# Substitutions in a minibinder against an Rsd/AlgQ family anti-sigma factor

The target is an Rsd/AlgQ family anti-sigma factor from Halomonadaceae.

Target sequence: MDKAAYHKRWDQLEQMQREYSNLPESGVENLEALHKMLVNTFREFVVACYCDHWRDAYRGAAFPLDSDREVLIARAIKAHHWTPGIATSLSSYDLALSLIDELATFTLTEMAVHVSYMNLQALPKADYQALIQPHE

Starting binder sequence: MSKKRQVLRALKEIAYDYRVGIISNEKDLEKALKELEKDLKEIYKDNPELVDIKEFVKMVKEAFDNAEDEDELAYRLVMLSGNVQ

Predicted starting complex, target first:
């Protein structure tokens, strides 16, 4: 995935977090709201990149995995030996949470790390370094 | 992408360029501000009344002059992205 595609994905996720938190499309009123929104955006970006990785790894499978949710379902079934009925009953958030050990060891691509650095600049250096360091 | 989001991205790029040393002196800053002016003209070409480009670029330069460190600068630039429509 190229730099522009990663930025487009980040922008979509950031806007979802801003809407969820009743924040404007740009700017913020205080540092705490900005920090929380950016941390949540980064976490969703990691999940999205994880799903892209596994979608590519499953390329050519009999069941195409077109959405991030479908990837999360497939990974959760494998990781936990769940029935498909159990996995499909969970939210995308709960599916990602069930995969926390895999997500904790998942490493972003160099370009995804670069895009993350660019989009996290409003956080203090120590805070964005803590988020990104596991992926370097 | 909305005009506000395009401005936010442009200011994030400036904050990044400063932090990594692409903007390291007054000449680099002048070049970055000139590029911002060009970006704003393109973003608002169909609605030039929605932004005072000269005033906005001045506010960005003031953020550089007044911020105590690169973290505060980045925060100020993200805040300024809310000052346009």
């Amino acid at each position: 995935m190229d730099k522009a595609a990663y930025h487009k994905r980040w922008d979509q996720l950031e806007q979802m977090q801003r809407e969820y938190s009743n924040l404007p499309e740009s700017g913020v009123e205080n540092l705490e709201a900005l920090h929380k929104m950016l941390v949540n955006t980064f976490r969703e970006f990691v999940v999205a990149c994880y799903c892209d990785h596994w979608r590519d790894a499953y390329r050519g499978a009999a069941f195409p995995l077109d959405s991030d949710r479908e990837v999360l379902i497939a990974r959760a079934i494998k990781a936990h030996h769940w029935t498909p009925g159990i996995a499909t009953s969970l939210s995308s958030y709960d599916l990602a949470l069930s995969l926390i050990d895999e997500l904790a060891t998942f490493t972003l691509t160099e370009m995804a790390v670069h895009v993350s650095y660019m989009n996290l600049q409003a956080l203090p250096k120590a805070d964005y370094q803590a988020l990104i360091q596991p992926h370097e | 992408m909305s005009k506000k989001r395009q401005v936010l991205r442009a200011l994030k790029e400036i904050a990044y360029d400063y932090r990594v040393g692409i903007i390291s002196n007054e000449k680099d800053l002048e070049k970055a501000l000139k590029e911002l002016e060009k970006d704003l003209k393109e973003i608002y070409k169909d609605n030039p009344e929605l932004v005072d480009i000269k005033e906005f670029v001045k506010m960005v330069k003031e953020a550089f002059d007044n911020a105590e460190d690169e973290d505060e600068l980045a925060y100020r630039l993200v805040m300024l992205s809310g000052n346009v429509q």

All structures and binding outcomes here are computational predictions, and none has been measured in an experiment.

## Helix 4 and the edges of the interface

The first mutant, G82L, near the end of binder helix 4, scores below the starting design. Binder G82 only grazes S26 and G27 in a target loop, and with leucine there the binder can no longer be placed reliably on the target. There may be too little room beside the loop for a bulky side chain. The starting design remains the parent, the design on which the next mutant is built.

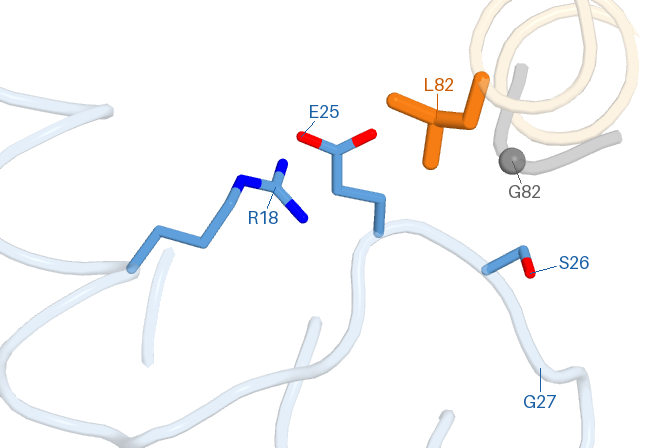
G82L beside target R18, E25, S26 and G27, with the old side chain in gray, the new one in orange and target residues in blue. Throughout, dashed lines are the polar contacts of just the one model drawn; only those that persist from model to model count as bonds in the text.

Combining R5A in helix 1 with S81K in helix 4 is computed to be unfavorable. In the parent, binder R5 hydrogen-bonds to target Q15 and forms a salt bridge with target E25. Binder S81 hydrogen-bonds through its backbone to target S26 and also bonds to the backbone of target G27. The mutant gives no dependable complex, and either the missing charge or the long lysine beside the loop could be responsible. Neither substitution is kept.

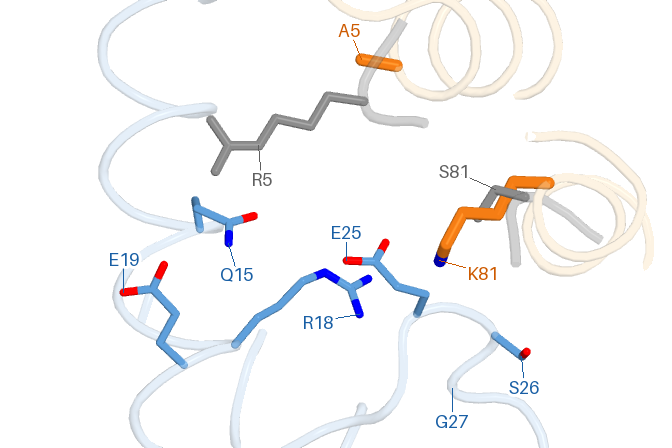
S81K and R5A with target Q15, R18, E19, E25, S26 and G27.

For S81N alone, the predicted effect is negative. Asparagine is polar like serine, yet the binder's placement again becomes uncertain. Both replacements tried here are larger than serine, which suggests that the bonds to target S26 and G27 suit a short side chain. The parent keeps S81.

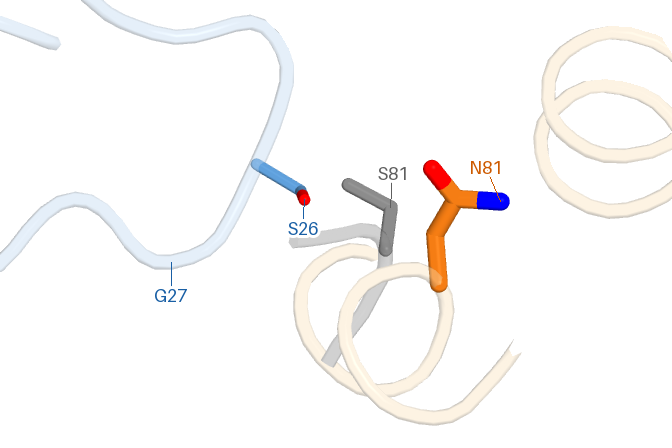
S81N with target S26 and G27.

A74G, earlier in helix 4, scores far above the parent. Alanine rests against target Q121, whereas glycine only brushes Q121 and A122. Elsewhere, binder R5 loses its hydrogen bond to target Q15. Glycine usually costs a helix some stability, and no added bond accounts for the gain, but removing the methyl group may let the helix settle better against the target. This mutant becomes the parent.

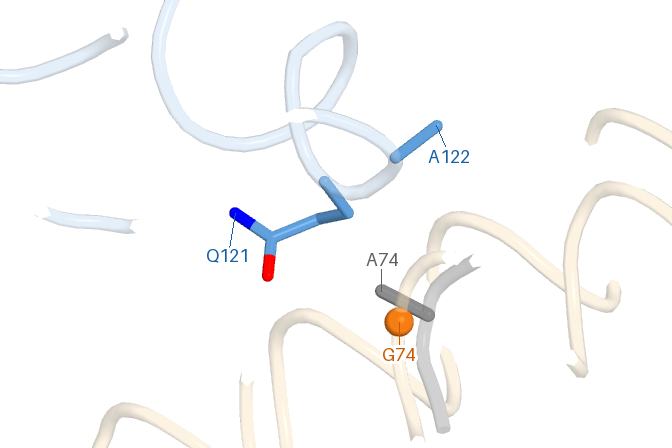
A74G with target Q121 and A122.

## The binding face of helix 1

Together, K12R and Y16T are computed to be favorable. Binder R12 retains the lysine's salt bridge to target E14 and hydrogen bond to target N119, although it lies near the like charge of target R18. Binder T16 still touches target Y117, M118 and Q121 but gives up the tyrosine's contact and hydrogen bond with H114. Meanwhile, binder R5 switches its salt bridge from target E25 to E14 and also approaches R18. Arginine's broad charged group may suit E14 and N119, but neither substitution can be credited separately. Both are carried forward.

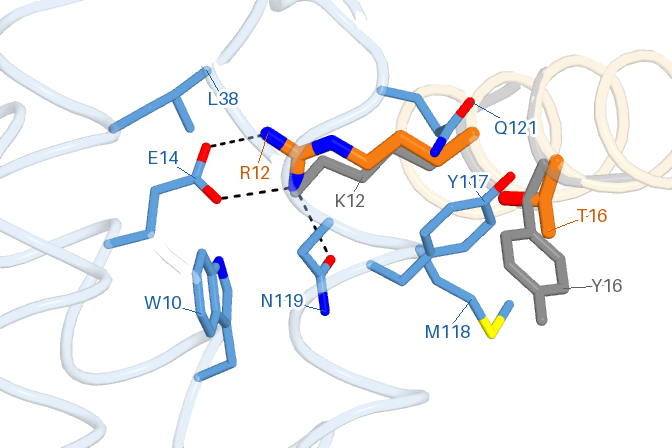
K12R and Y16T with target W10, E14, L38, Y117, M118, N119 and Q121.

K4Y, at the start of helix 1, has a negative predicted effect. Like the lysine, the tyrosine lies against target E25, and it adds a hydrogen bond to that residue's backbone. Binder R5 and R9 gain contacts with target D11, as does binder R19 with target Y117. However, binder R5 and Y75 lose their hydrogen bonds to the backbone of target E25 and E29, respectively. Those losses along the loop may outweigh the gains, and K4 stays.

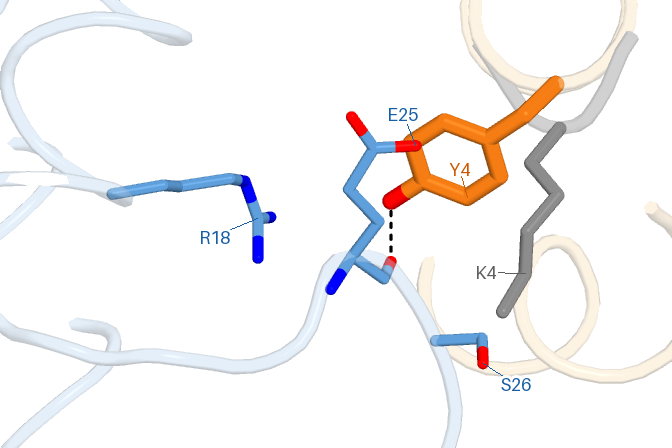
K4Y with target R18, E25 and S26.

## Helices 2 and 3 and the face of helix 4

E26K, in binder helix 2, scores about level with the parent. Neither glutamate nor lysine makes lasting contact with the target, so the charge reversal probably lies too far away to matter. It is not adopted.

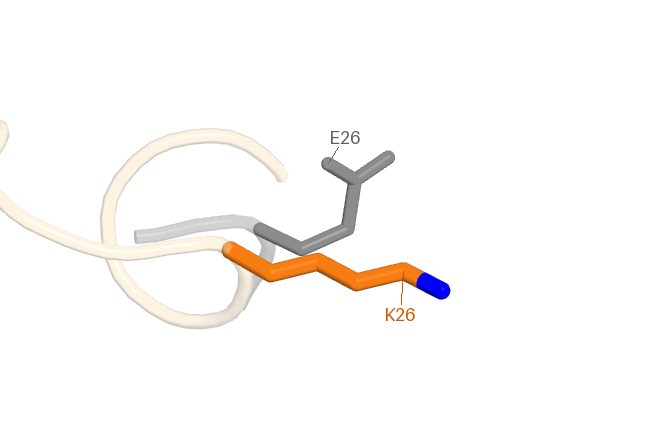
E26K, with no target residue close enough to be drawn.

The predicted effect of A63V, in helix 3, is positive. Neither side chain steadily engages the target, so the contacts do not explain the result. The larger valine might improve packing within the binder, though that is conjecture. V63 joins the parent.

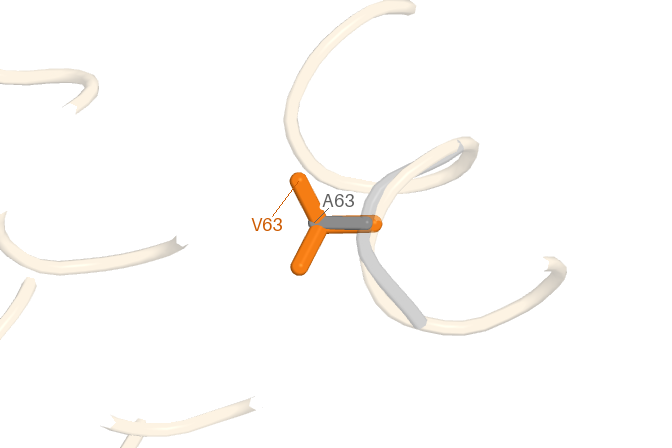
A63V, with no target residue near enough to show.

G74I with M79T, both in helix 4, scores far below the parent. Isoleucine puts a side chain back against target Q121. Binder M79 lies along target G27, V28 and E29, whereas the shorter threonine only skims G27, V28 and L34. Binder Y75 also loses its hydrogen bond to the backbone of target E29. Crowding at position 74 would agree with the A74G result, but reduced coverage of the loop is also plausible, and this mutant cannot separate the two. Both substitutions are dropped.

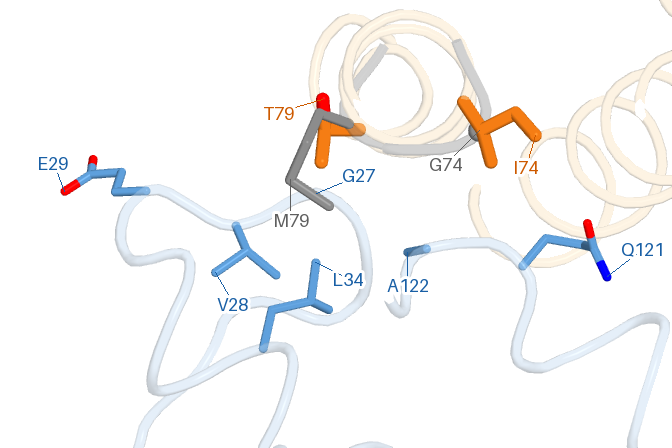
M79T and G74I with target G27, V28, E29, L34, Q121 and A122.

E26K, now made in the parent carrying V63, is computed to be roughly neutral. The position again has no stable partner on the target. Binder M79 loses its contact with target G27 at no evident cost, and the parent keeps E26.

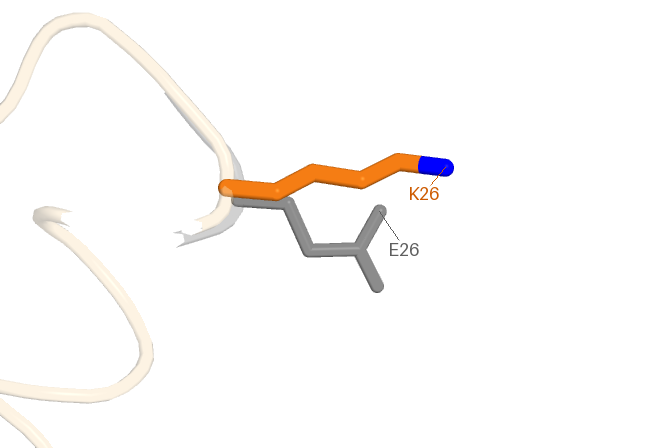
E26K, with no target residue within drawing distance.

## Along helix 1

K4M is computed to be unfavorable. The lysine sits against target E25, while methionine meets target S26 instead. Methionine is long and flexible but uncharged, so it may forfeit an attraction to the acidic E25, although no salt bridge is modelled for the lysine. The parent is unchanged.

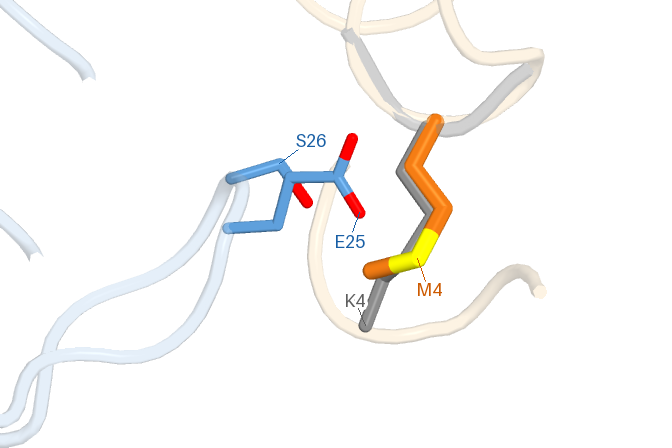
K4M with target E25 and S26.

Pairing R12W with T16H has a strongly negative predicted effect. In the parent, binder R12 bonds to target E14 and N119, and binder T16 touches target Y117 and M118. The mutant has no trustworthy bound arrangement. Tryptophan is bulky and cannot replace the salt bridge, which is a likely cost, but the polar histidine may contribute too. Neither is retained.

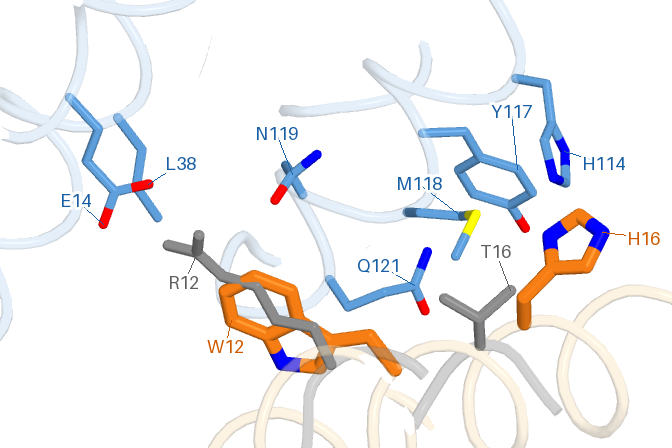
R12W and T16H with target E14, L38, H114, Y117, M118, N119 and Q121.

K4R scores below the parent. Arginine preserves the positive charge, yet its contact moves from target E25 to S26, as methionine's does. Charge alone therefore seems insufficient, and K4Y suggests that merely touching E25 is insufficient as well. Lysine may offer a useful combination of charge and slender shape, and it stays.

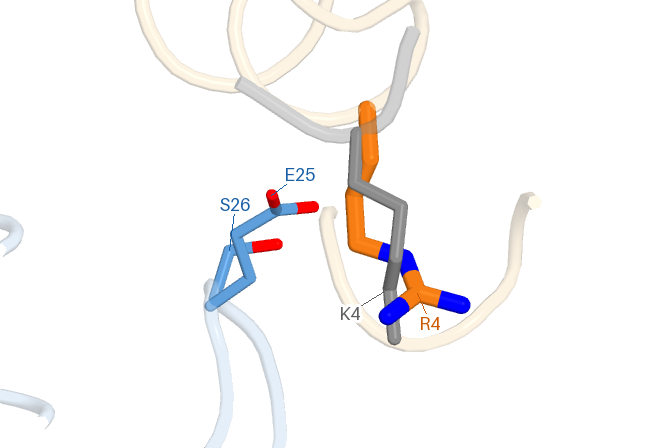
K4R with target E25 and S26.

The double mutant R9A and R19M is computed to be highly unfavorable. Binder R9 normally leans on target H7. Binder R19 hydrogen-bonds to the side chain of target Q121 and the backbones of Q121 and L123, while lying against target Y128. With both arginines gone, the binder's position is uncertain. Methionine cannot reproduce that network of bonds, which may explain the drop, although the share due to R9A is unknown. The parent keeps both arginines.

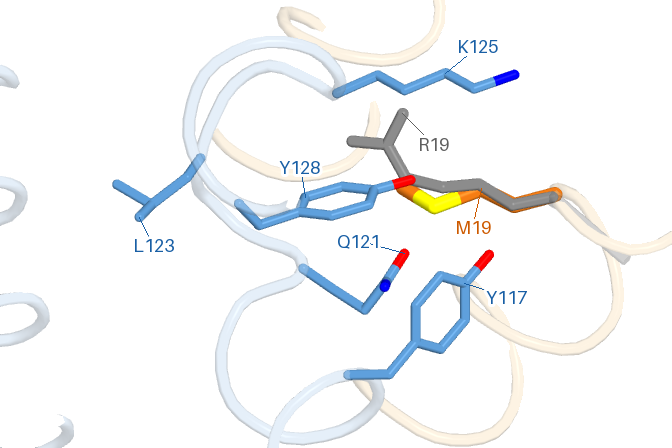
R19M, with the mutant laid onto the earlier design's pose, beside target Y117, Q121, L123, K125 and Y128.

## Facing the target from H114 to Y128

D71G, in helix 4, scores far below the parent. Binder D71 sits against target P124 and hydrogen-bonds to the backbone of target K125. Glycine has no side chain for either role, and no reliable complex emerges. The aspartate appears to anchor this end of the helix, and it is retained.

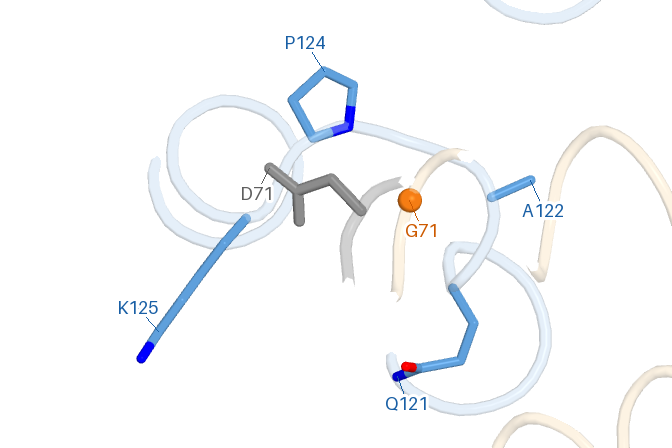
D71G with target Q121, A122, P124 and K125.

For D71P, the predicted effect is strongly negative, and the binder again lacks a well-defined placement. Proline is rigid where glycine is flexible, so added flexibility is unlikely to be the shared problem. Neither offers a side-chain acceptor for the backbone of target K125, which seems a better explanation. The parent stands.

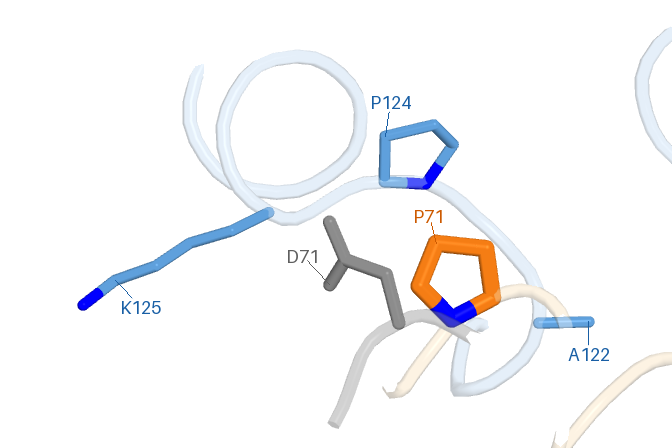
D71P with target A122, P124 and K125.

A15Y in helix 1 together with D71W is computed to be very unfavorable. The small binder A15 fits against target Q121, and binder D71 holds target P124 and K125. The mutant's contacts cannot be assigned with confidence. Losing the aspartate could be enough, given the two single substitutions at that site, so this says little about whether tyrosine fits at position 15. Neither goes forward.

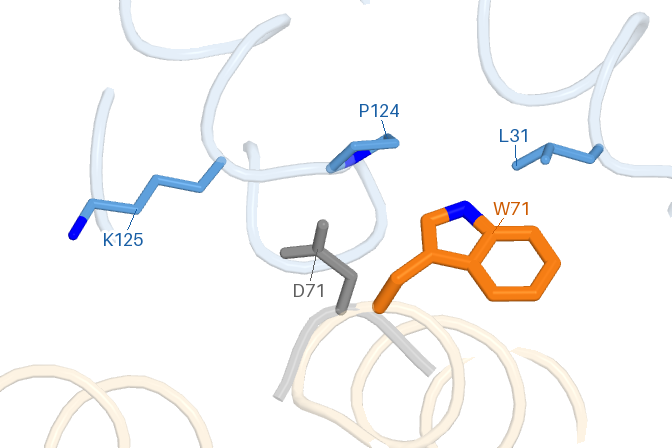
D71W, with the mutant laid onto the earlier design's pose, beside target L31, P124 and K125.

T16F, in helix 1, scores above the parent. Threonine in this parent reaches only target Y117 and M118. Phenylalanine spans target H114, Y117, M118 and Q121, and its backbone hydrogen-bonds to Q121, while binder V20 loses contact with target Y117. The ring probably covers this partly aromatic, hydrophobic patch more fully. The original tyrosine touches the same four residues and is never compared directly with phenylalanine, so the value of its hydroxyl remains open. F16 is kept.

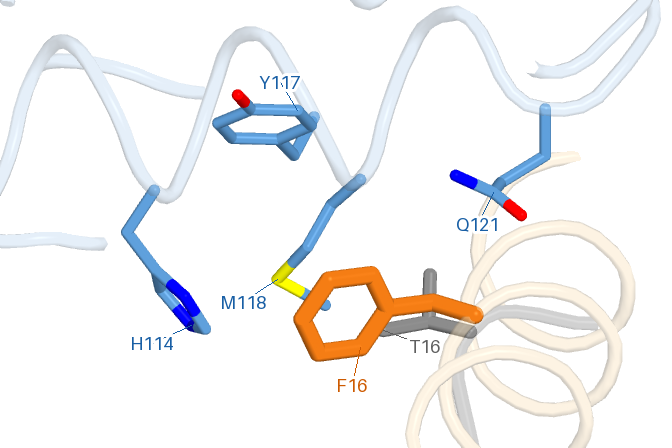
T16F with target H114, Y117, M118 and Q121.

## The whole interface

The best design carries K12R, Y16F, A63V and A74G relative to the start. It scores far above the starting design, and its interface is predicted with confidence.

Final binder sequence: MSKKRQVLRALREIAFDYRVGIISNEKDLEKALKELEKDLKEIYKDNPELVDIKEFVKMVKEVFDNAEDEDELGYRLVMLSGNVQ

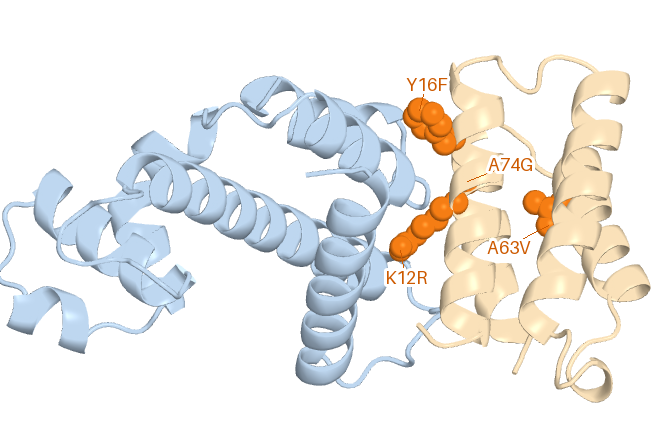
The final complex, with the target in pale blue, the binder in pale orange and the side chains that differ from the start as orange spheres.

The predictions favor a binder that meets this target with helices 1 and 4. On helix 1, they favor an aromatic ring at position 16 over threonine, covering target H114, Y117, M118 and Q121, with long basic side chains on either side. Binder R5 and R12 pair with the acidic patch formed by target D11 and E14, R9 rests on target H7, and R19 bonds to target Q121, L123 and Y128. These arginines are removed only in double mutants, all unfavorable, so their individual weights are uncertain. At binder position 4, lysine is preferred to tyrosine, methionine or arginine.

On helix 4, the predictions favor aspartate at 71 for the backbone of target K125, glycine at 74 opposite target Q121 and A122, and the small S81 and G82 beside target S26 and G27. Between them, binder Y75, V78 and M79 supply largely nonpolar contact with target L31, L34, A122 and the loop from G27 to E29. Away from the interface, valine is favored over alanine at binder position 63. The predictions argue against adding bulk at binder positions 74, 81 or 82, removing the hydrogen-bond acceptor at 71, or stripping helix 1 of its basic side chains.